Antibody Fv against a DUF1876 domain-containing protein: what each change does at the interface

Target, a DUF1876 domain-containing protein: MIATEEWSVTIYIDEREDRTHAEARLHRQHQPEVRANGLARRNPQDSNVPRIGAELAASRALSQLAHQLLDDSIADVEQATGEPAYFHG
Starting antibody and first template, heavy chain (H:) and light chain (L:) each numbered straight through from 1: VH: EVQLVESGGGLIQPGGSLRLSCVVSGFTISDYSMSWIRQAPGKGLEWVSVIYFKGSIYYADSVKGRFTISRDSSQNTLYLQMNSLRAEDTAVYYCAREQDGLDAWGQGTLVTVSS VL: DIQMTQSPSPLSASVGDRVTITCQASQDIIIFLNWYQQKPGKAPKLLIHDTNYLHAGVPSRFSGSGSGTDFTFTISSLQPEDIATYYCQQDSDDTSTFGGGTKVEIK

Computed backbone of the complex, before any changes:
């Protein structure tokens, strides 16, 4: 039997005077939501274009989300085997 | 070289007023959010107020209505006008610059409120 | 007003020890927590901003982690020059709050 799943990621962007924050939320059927954060702070030496801040914050949130998924995968292997797990790569 | 130098502290009676100054160099004051932080003798740090680089201003509840933060870009100076001073306002007052946290601080100026 | 609870205070440890300080916020501050070091008679110094970003020039033995309401600051191997008081600070809303501080002493 072949099973398919659809996962979704929603990114919420919050713009403030001195920073942009992004929160990435991963939704998977029958599993807890995973959340990750990204931040871009204003540097007076740089152009303060909101879209660039949002892109940077979102990129950082997605990177953190990817690392959290890897950690969840390690935990799932350890639960299934009863032994410590290591994931290389 | 980034420097912040506070001045205007001293001994004052309860109910009195003082104005603190913070002269900055090595950066343009209006390009950064600026804060006042105080530390009572032997105690921890307490945030007092901020002026954001775009000009929005906020205060700690303990000083709201009594203290006024301002800046003068032409003199590169941050100010704190303190009115209706109380004994609990006794502290060293620091000014600090915001750039990914409070990344630059002055040495502080002592305000003592005592009868 | 967001309250920040710091522990332990005080903390005694030996040179070479791993030192851990925790900071708990009364409400969700996401990742907006900074760490400062203050030595007697000196102004504070920024060590870490936004949970885990090391400020320029700060030794790599300092690190931070956490999110939401629970945050941790770690010195991986305590050095004699690390004797100081350490403060967390939240800046997640328009205002800010410091923790009560943790004085780190060498045994």
């Amino acid at each position: 039997m072949i099973a398919t799943e659809e996962w979704s990621v929603t990114i919420y962007i919050d713009e403030r005077e001195d920073r942009t924050h992004a929160e990435a939320r991963l939704h998977r059927q029958h599993q807890p939501e995973v959340r990750a954060n990204g931040l871009a702070r204003r540097n007076p030496q740089d152009s303060n274009v909101p879209r660039i801040g949002a892109e940077l914050a979102a990129s950082r949130a997605l990177s953190q989300l990817a690392h959290q998924l890897l950690d969840d995968s390690i935990a799932d292997v350890e639960q299934a085997t009863g032994e410590p797990a290591y994931f290389h790569g | 070289e980034v420097q912040l130098v506070e001045s205007g502290g001293g001994l004052i009676q309860p109910g009195g007023s003082l104005r603190l100054s913070c002269v900055v160099s090595g950066f343009t004051i209006s390009d950064y959010s600026m804060s006042w932080i105080r530390q009572a003798p032997g105690k921890g740090l307490e945030w007092v107020s901020v002026i954001y680089f775009k000009g929005s201003i906020y205060y700690a509840d303990s000083v709201k209505g009594r203290f006024t933060i301002s800046r003068d870009s032409s003199q590169n100076t941050l100010y704190l006008q303190m009115n209706s001073l109380r004994a609990e306002d006794t502290a060293v007052y620091y000014c600090a610059r915001e750039q990914d946290g409070l990344d630059a601080w002055g040495q502080g100026t002592l305000v003592t409120v005592s009868s | 007003d967001i309250q920040m609870t710091q522990s332990p205070s005080p903390l005694s440890a030996s040179v070479g020890d791993r030192v851990t300080i925790t900071c708990q916020a009364s409400q969700d501050i996401i990742i907006f927590l900074n760490w400062y070091q203050q030595k007697p008679g000196k102004a504070p110094k920024l060590l870490i901003h936004d949970t885990n970003y090391l400020h320029a020039g700060v030794p790599s033995r300092f690190s931070g982690s956490g999110s939401g309401t629970d945050f941790t600051f770690t010195i991986s191997s305590l050095q004699p020059e690390d004797i100081a008081t350490y403060y967390c600070q939240q800046d997640s809303d328009d205002t800010s709050t410091f923790g009560g501080g943790t004085k780190v002493e060498i045994k």

Every structure and every binding outcome below is computed from modelled complexes of the antibody and its target; none of it is measured.

Round 1. H:F53D + H:E98R, in the second and third heavy-chain loops, is predicted to be advantageous, and both changes enter the template. The starting antibody has no reliably modelled contacts to compare with. In the new model, H:Asp53 forms a salt bridge with target Arg42, and H:Arg98 forms one with target Asp18, although it also sits near the like-charged target Arg19 and Arg41. A likely reason for the gain is that both new side chains find an opposite charge.

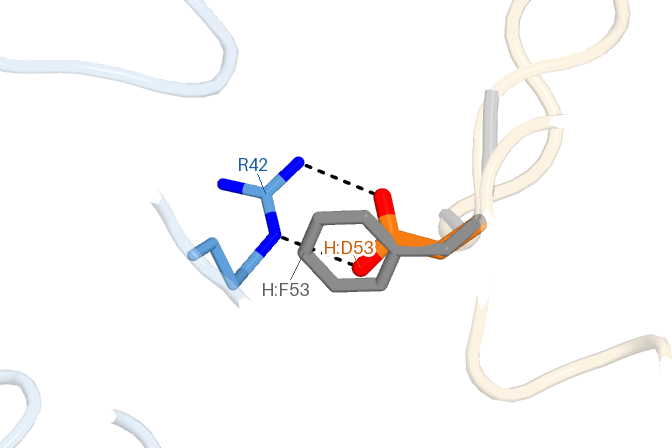
Close-up of H:F53D, with the old side chain in gray, the new one in orange and target Arg42 in blue; the old binder is laid onto the new pose. In every panel, a dashed line is a polar contact in that particular model; only those that persist from model to model count as bonds in the text.

Round 2. H:D100E + L:F32W + L:S92M is predicted to be damaging, so the template stays as it is. H:Asp100 has a salt bridge with target Arg41, while H:Glu100 only rests against that arginine. L:Trp32 gives up L:Phe32's contact with target Arg16 and gains Thr20, keeping Arg19, His21 and Leu39. L:Ser92 loses its backbone hydrogen bond to Arg16, and L:Met92 merely packs there. Losing polar contacts with two arginines may outweigh the extra packing of L:Ile31 and L:Tyr53 on target Leu39.

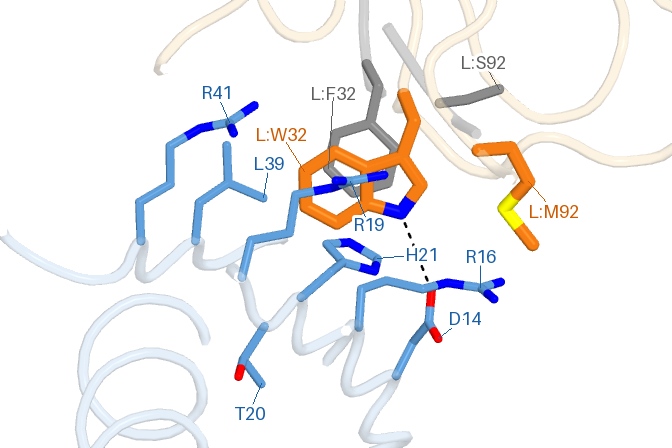
Close-up of L:F32W and L:S92M beside target Arg16, Arg19, Thr20, His21, Leu39 and Arg41, with Asp14 also drawn.

Round 3. H:S56D + L:D91N + L:S92E is predicted to be damaging, and the template is kept. H:Ser56 hydrogen-bonds to target Glu17, whereas H:Asp56 brings a second negative charge up to it, a plausible source of trouble. The light-chain side looks sound: L:Asn91 keeps the backbone hydrogen bond to target Arg19, and L:Glu92 keeps the one to Arg16 and adds a salt bridge. Elsewhere, H:Lys54 loses its packing on Arg42, L:Ile31 on His21 and L:Phe32 on Arg16.

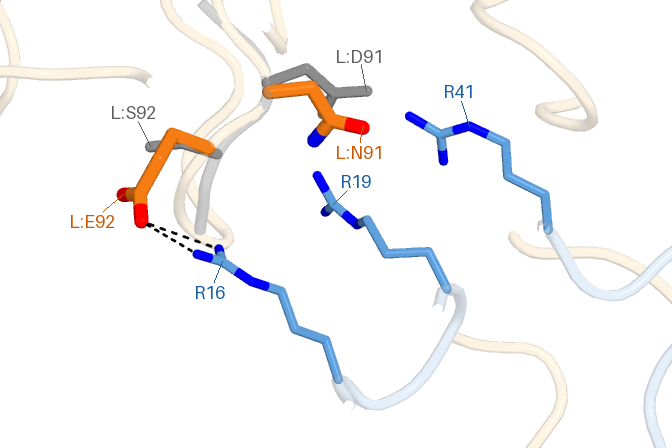
Close-up of L:S92E and L:D91N near target Arg16, Arg19 and Arg41.

Round 4. H:Y58K + L:F32D is predicted to be severely damaging and is dropped. In the template, H:Tyr58 hydrogen-bonds to target Glu17, and L:Phe32 lies against Arg16, Arg19, His21 and Leu39. Neither replacement has a contact modelled with confidence. L:Asp32 lacks the broad aromatic surface that covers those four residues, which may explain much of the loss. The contacts don't show why H:Lys58, with a charge opposite to Glu17's, fails to help.

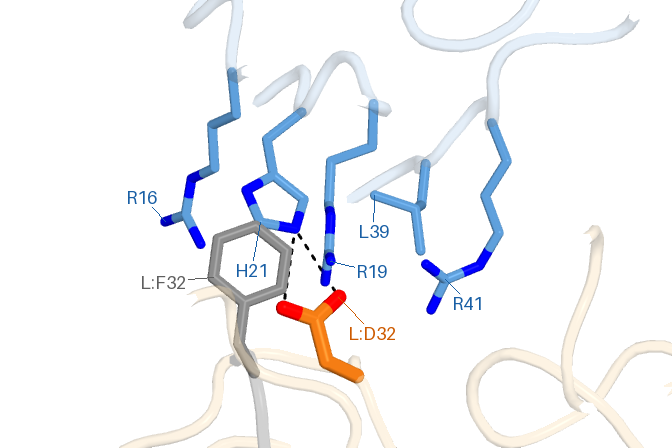
Close-up of L:F32D and target Arg16, Arg19, His21, Leu39 and Arg41.

Round 5. L:I31F + L:F32Q, two neighbours in the first light-chain loop, is predicted to be severely damaging, so the template is unchanged. L:Ile31 packs on target His21 and Asn37, next to the patch covered by L:Phe32. With both replaced, the model gives no dependable contacts for either. Glutamine is polar and not aromatic, so it probably makes a poor substitute for L:Phe32; the share owed to L:Phe31 can't be separated.

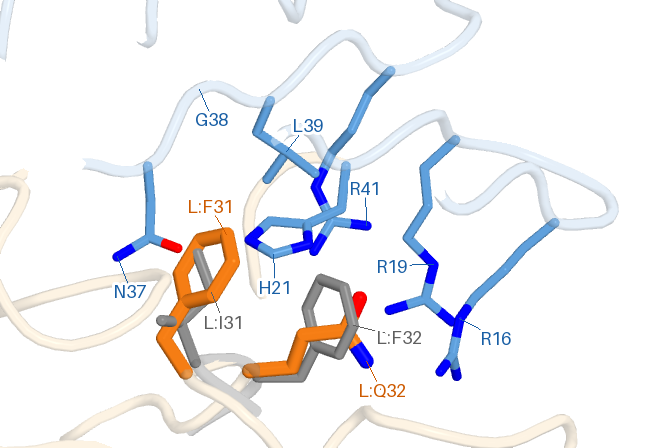
Close-up of L:F32Q and L:I31F, laid onto the earlier design's pose, with target Arg16, Arg19, His21, Asn37, Gly38, Leu39 and Arg41.

Round 6. L:I31L + L:F32W is predicted to be advantageous, and the template now carries both. L:Leu31 packs on target Asn37 and Leu39 instead of His21 and Asn37. L:Trp32 covers Arg19, Thr20, Leu39 and Arg41, leaving Arg16 and His21. H:Ser33 gains a hydrogen bond to Asp18 and H:Tyr52 one to Arg19, while H:Asp100 trades its salt bridge with Arg41 for packing and L:Ser92 loses its backbone bond to Arg16. The larger aromatic ring may help, but the same L:F32W sits in round 2's losing set, so its company matters.

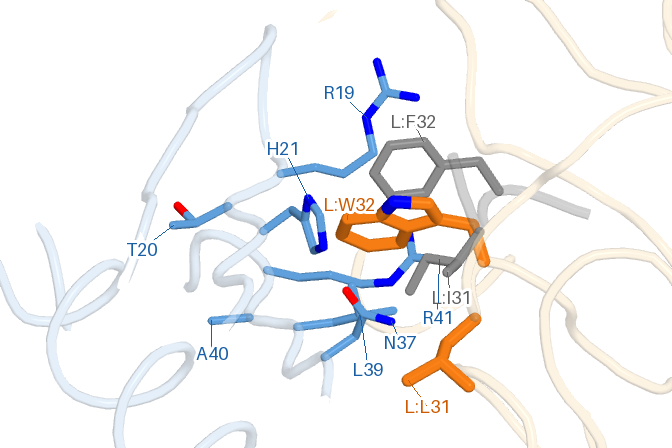
Close-up of L:F32W and L:I31L with target Arg19, Thr20, His21, Asn37, Leu39, Ala40 and Arg41.

Round 7. H:D31M + H:Y32V + L:W32Y is predicted to be damaging; the template stands. H:Asp31 and H:Tyr32 both pack on target Pro44. H:Met31 hardly reaches it, though H:Val32 still does. L:Tyr32 holds on to Arg19 and Leu39 but loses Thr20 and Arg41, perhaps because its ring is smaller than tryptophan's. H:Gln99 also lets go of Asn43, and L:Asp50 no longer packs on Arg41.

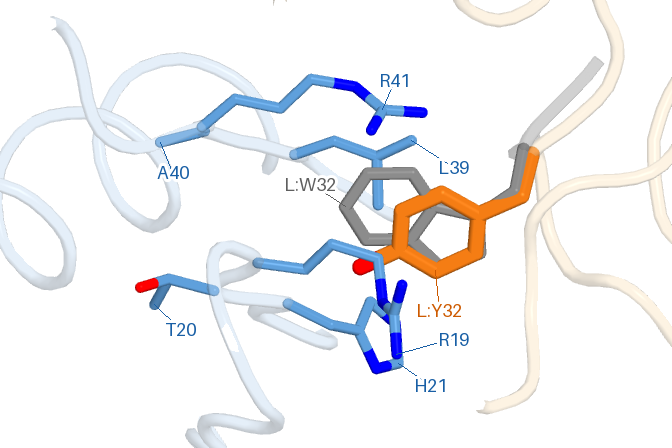
Close-up of L:W32Y and target Arg19, Thr20, His21, Leu39, Ala40 and Arg41.

Round 8. H:S33H + H:D53E is predicted to be severely damaging and goes no further. H:Ser33's hydrogen bond to target Asp18 gives way to simple packing by H:His33. H:Glu53 keeps the negative charge but has no stable contact, so the salt bridge with Arg42 is gone. Its extra length may suit this spot less well. H:Lys54 also loses Arg42, H:Tyr58 loses its bond to Glu17, and L:Ser92's backbone bond moves from Arg19 to Arg16.

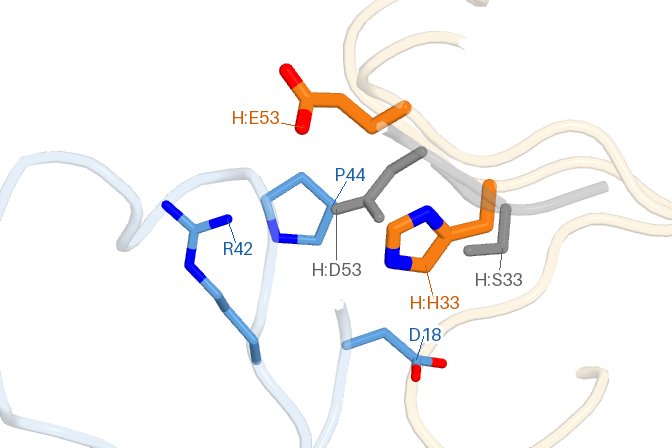
Close-up of H:S33H and H:D53E near target Asp18, Arg42 and Pro44.

Round 9. H:Y32F + L:D94N is predicted to be damaging, leaving the template alone. H:Phe32 still packs on target Pro44, as H:Tyr32 does. L:Asp94 has salt bridges with both Arg16 and Arg19, despite sitting close to the like-charged Glu17; neutral L:Asn94 manages only a hydrogen bond to Arg19. Losing that charge is a reasonable explanation, though H:Tyr52 also loses its hydrogen bond to Arg19.

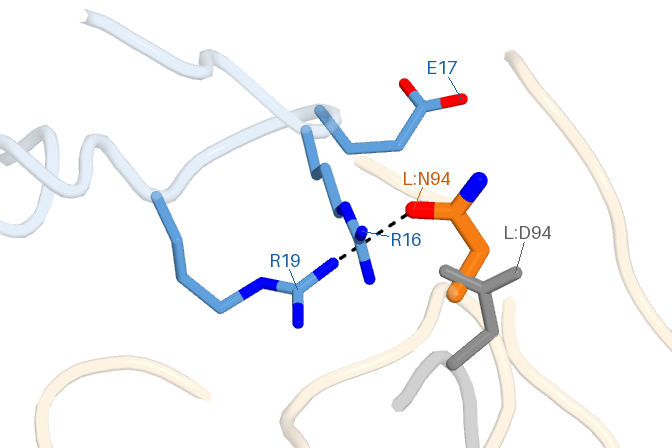
Close-up of L:D94N with target Arg16, Glu17 and Arg19.

Round 10. H:S56F + L:D50N is predicted to be severely damaging, so neither is kept. H:Ser56 hydrogen-bonds to target Glu17, and L:Asp50 packs on Leu39 and Arg41 while holding a salt bridge with Arg41. Neither new side chain has a trustworthy modelled contact. Phenylalanine can't hydrogen-bond through its side chain, and asparagine has no charge to offer Arg41, so either change could contribute.

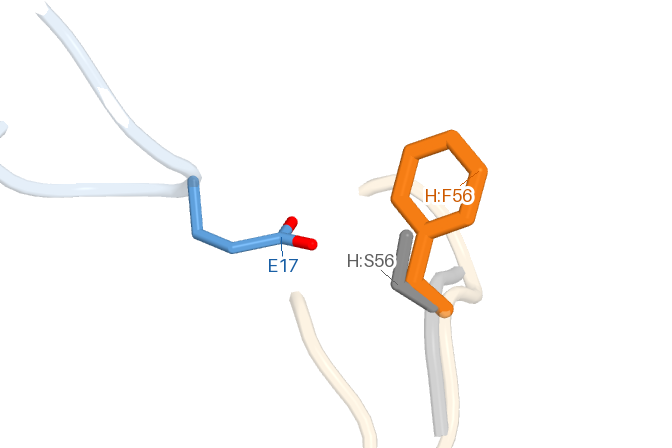
Close-up of H:S56F beside target Glu17, laid onto the earlier design's pose.

Round 11. H:Y32Q + L:D50E is predicted to be severely damaging, and the template is retained. H:Gln32 has only marginal contact with target Pro44, where the aromatic H:Tyr32 packs well. L:Glu50 keeps the salt bridge with Arg41 and the packing on Leu39, but no longer packs on Arg41. H:Asp31 leaves Pro44, H:Asp100 leaves Arg41, and L:Ser92 loses its backbone bond to Arg19. The loss of aromatic surface at H:32 may be part of the cause.

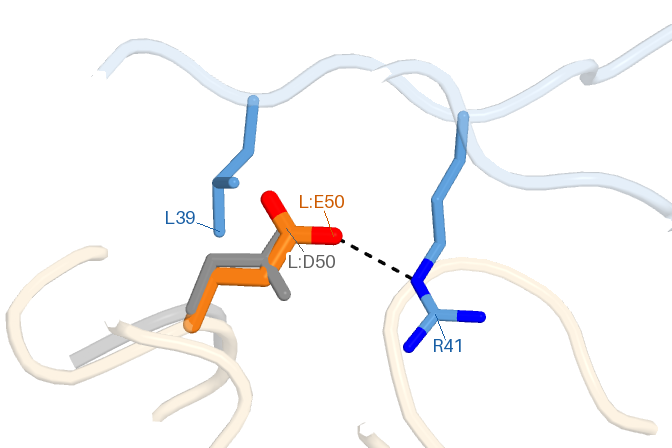
Close-up of L:D50E with target Leu39 and Arg41.

Round 12. H:D53E + H:D100W is predicted to be damaging and is set aside. This time H:Glu53 does keep the salt bridge with target Arg42, and packs on it too. H:Trp100 packs on Arg41, as H:Asp100 does. The visible losses are H:Lys54's packing on Arg42 and H:Gln99's on Asn43. These contacts don't clearly account for the result.

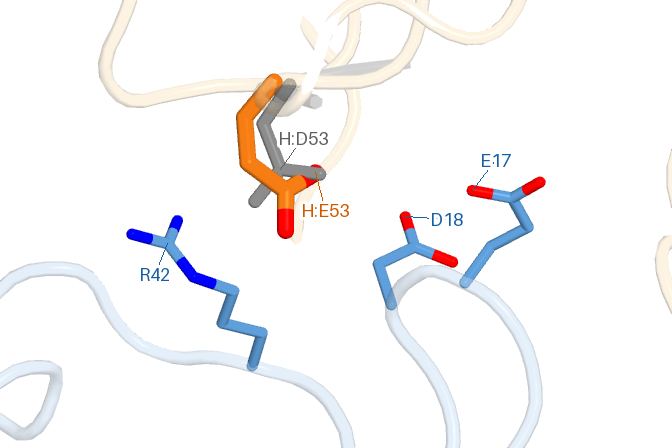
Close-up of H:D53E and target Glu17, Asp18 and Arg42.

Round 13. H:Y52H + H:K54D + L:D94N is predicted to be severely damaging; the template doesn't move. H:Tyr52 packs on target Glu17 and Asp18 and hydrogen-bonds to Arg19, H:Lys54 packs on Arg42 despite the like charge, and L:Asp94 pairs with Arg16 and Arg19. None of the three replacements has a confidently placed contact. The missing negative charge at L:94 is one plausible factor, but the three effects can't be told apart.

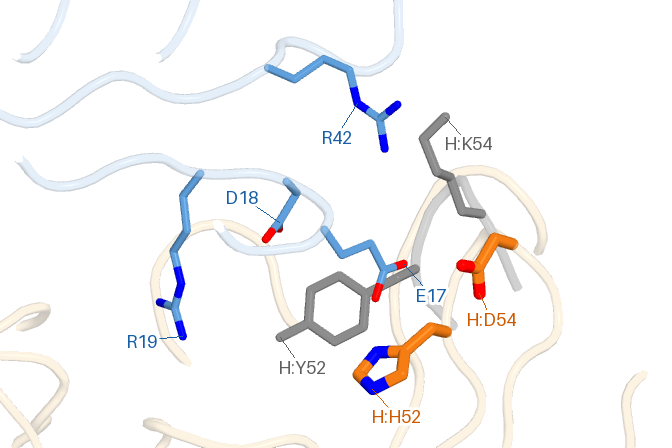
Close-up of H:Y52H and H:K54D near target Glu17, Asp18, Arg19 and Arg42.

Round 14. H:G101T + L:D50E is predicted to be damaging, so the template carries on unaltered. Position H:101 is at the edge of the interface, with glycine and threonine alike making only slight contact with target Arg41. L:Glu50 again keeps its salt bridge with Arg41 and packing on Leu39 but not its packing on Arg41. H:Asp31 loses Pro44, H:Ser33 its bond to Asp18, and H:Asp100 its packing on Arg41. The longer acid may fit less well at L:50, as round 11 also suggests.

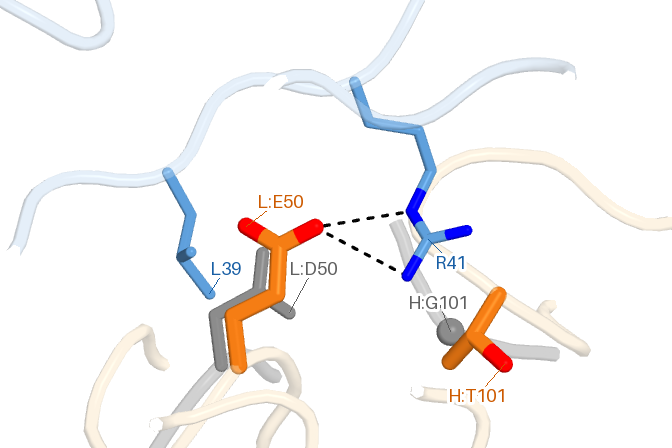
Close-up of L:D50E and H:G101T with target Leu39 and Arg41.

Round 15. H:Y52Q + L:S92T + L:D93F is predicted to be severely damaging and is discarded. H:Tyr52 supplies packing on target Glu17 and Asp18 plus a hydrogen bond to Arg19; L:Ser92 and L:Asp93 each offer Arg19 a backbone hydrogen bond. No contact of the three new residues is modelled reliably. Glutamine lacks tyrosine's aromatic ring, which may matter at H:52, but the light-chain changes could weigh just as much.

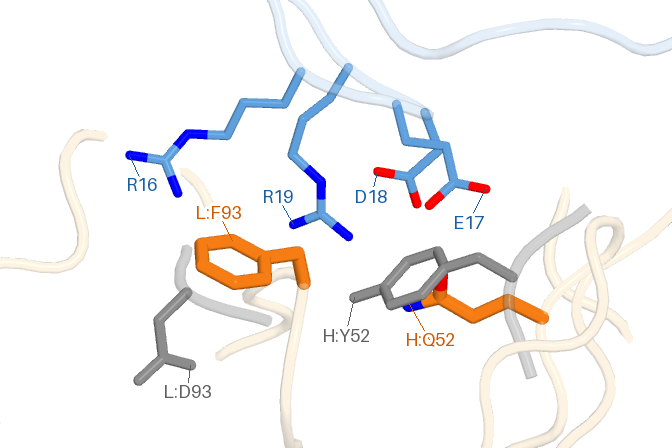
Close-up of H:Y52Q and L:D93F around target Arg16, Glu17, Asp18 and Arg19.

Round 16. H:D53K + L:L31T is predicted to be severely damaging, and the template keeps its aspartate and leucine. H:Asp53 has the salt bridge with target Arg42, and L:Leu31 packs on Asn37 and Leu39. Both replacements lack any confident contact. Lysine puts a positive charge where a positive arginine waits, so repulsion is a likely contributor; the smaller, more polar L:Thr31 may add to it.

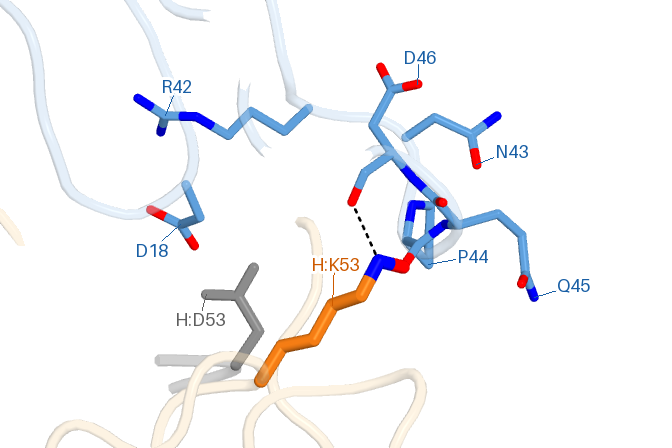
Close-up of H:D53K with target Asp18, Arg42, Asn43, Pro44, Gln45 and Asp46.

Round 17. L:Y53T + L:S92M + L:D93E is predicted to be advantageous, and all three join the template. L:Tyr53 has only a glancing contact with target Arg60, and L:Thr53 has no stable one. L:Met92 and L:Glu93 lightly touch Arg16 and Arg19, in place of two backbone hydrogen bonds to Arg19. H:Tyr58 gains packing on Glu17 and L:Trp32 on His21, while H:Ser33 loses its bond to Asp18. The contacts don't plainly explain the gain.

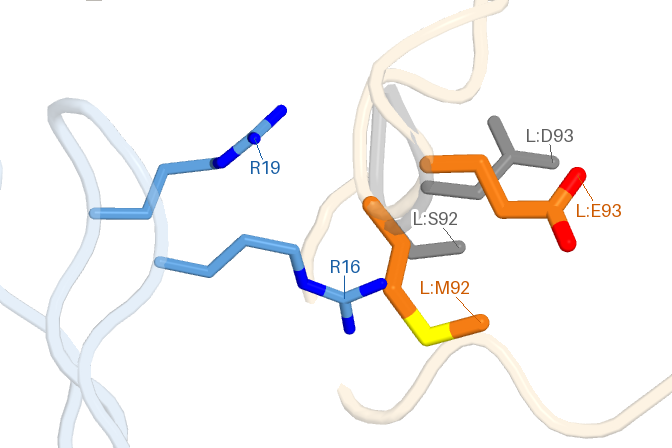
Close-up of L:S92M and L:D93E beside target Arg16 and Arg19.

Round 18. H:R98E + H:Q99K + L:W32F is predicted to be severely damaging, so the template remains that of round 17. H:Arg98 has a salt bridge with target Asp18; H:Glu98 switches to one with Arg41. H:Gln99 makes slight contact with Asn43 and Pro44, and H:Lys99 no stable one. L:Phe32 keeps Arg19, His21 and Leu39 but loses Thr20 and Arg41, plausibly because its ring is smaller. H:Ser33 regains its bond to Asp18, but L:Asp94 loses its salt bridge with Arg19.

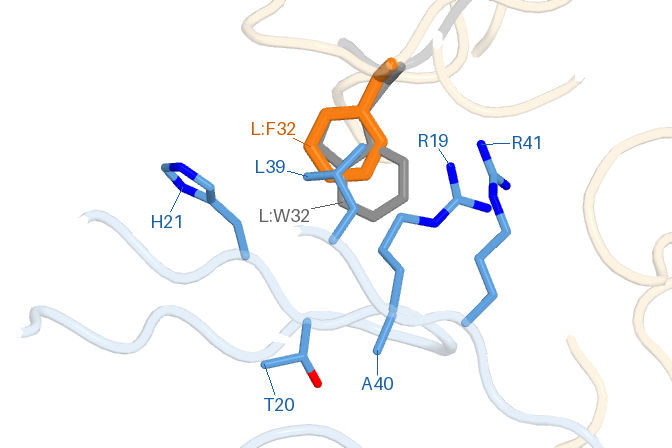
Close-up of L:W32F and target Arg19, Thr20, His21, Leu39, Ala40 and Arg41.

The best design overall is the round 17 template, predicted to be far better than the starting antibody, with an interface modelled at moderate confidence: VH: EVQLVESGGGLIQPGGSLRLSCVVSGFTISDYSMSWIRQAPGKGLEWVSVIYDKGSIYYADSVKGRFTISRDSSQNTLYLQMNSLRAEDTAVYYCARRQDGLDAWGQGTLVTVSS VL: DIQMTQSPSPLSASVGDRVTITCQASQDIILWLNWYQQKPGKAPKLLIHDTNTLHAGVPSRFSGSGSGTDFTFTISSLQPEDIATYYCQQDMEDTSTFGGGTKVEIK

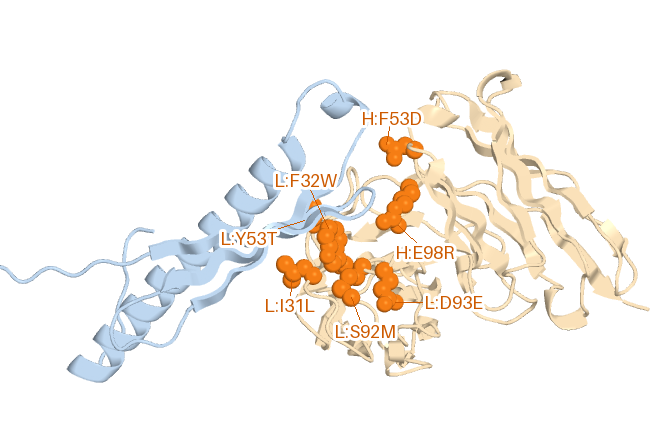
The whole final complex, with the target in pale blue, the binder in pale orange and the side chains that differ from the start as orange spheres.

What this target wants from a binder, as far as the predictions go, is well-placed acids for its arginines, with aromatic and greasy side chains between them. Every round combines changes, so these lessons are tentative. Aspartate is favored at H:53 for target Arg42, at L:50 for Arg41 and at L:94 for Arg19. Glutamate at H:53 or L:50 appears only in losing sets, even when its salt bridge survives, and the neutral or positive substitutes tried at these three positions lose too. H:Asp100, beside Arg41, is also best left alone.

Arginine is favored at H:98, opposite Asp18. Near Glu17, the predictions favor H:Ser56 and H:Tyr58, and advise against another acid at H:56. H:Tyr52 bridges Glu17, Asp18 and Arg19, and no substitute tried there does well. H:Asp31 and H:Tyr32 cover Pro44.

On the light chain, L:32 wants a large aromatic, with tryptophan the current choice and small or polar replacements best avoided, while L:31 suits leucine against Asn37 and Leu39. L:92 and L:93 are harder to read: methionine at L:92 appears in both a losing and a winning set, so its value seems to depend on what surrounds it.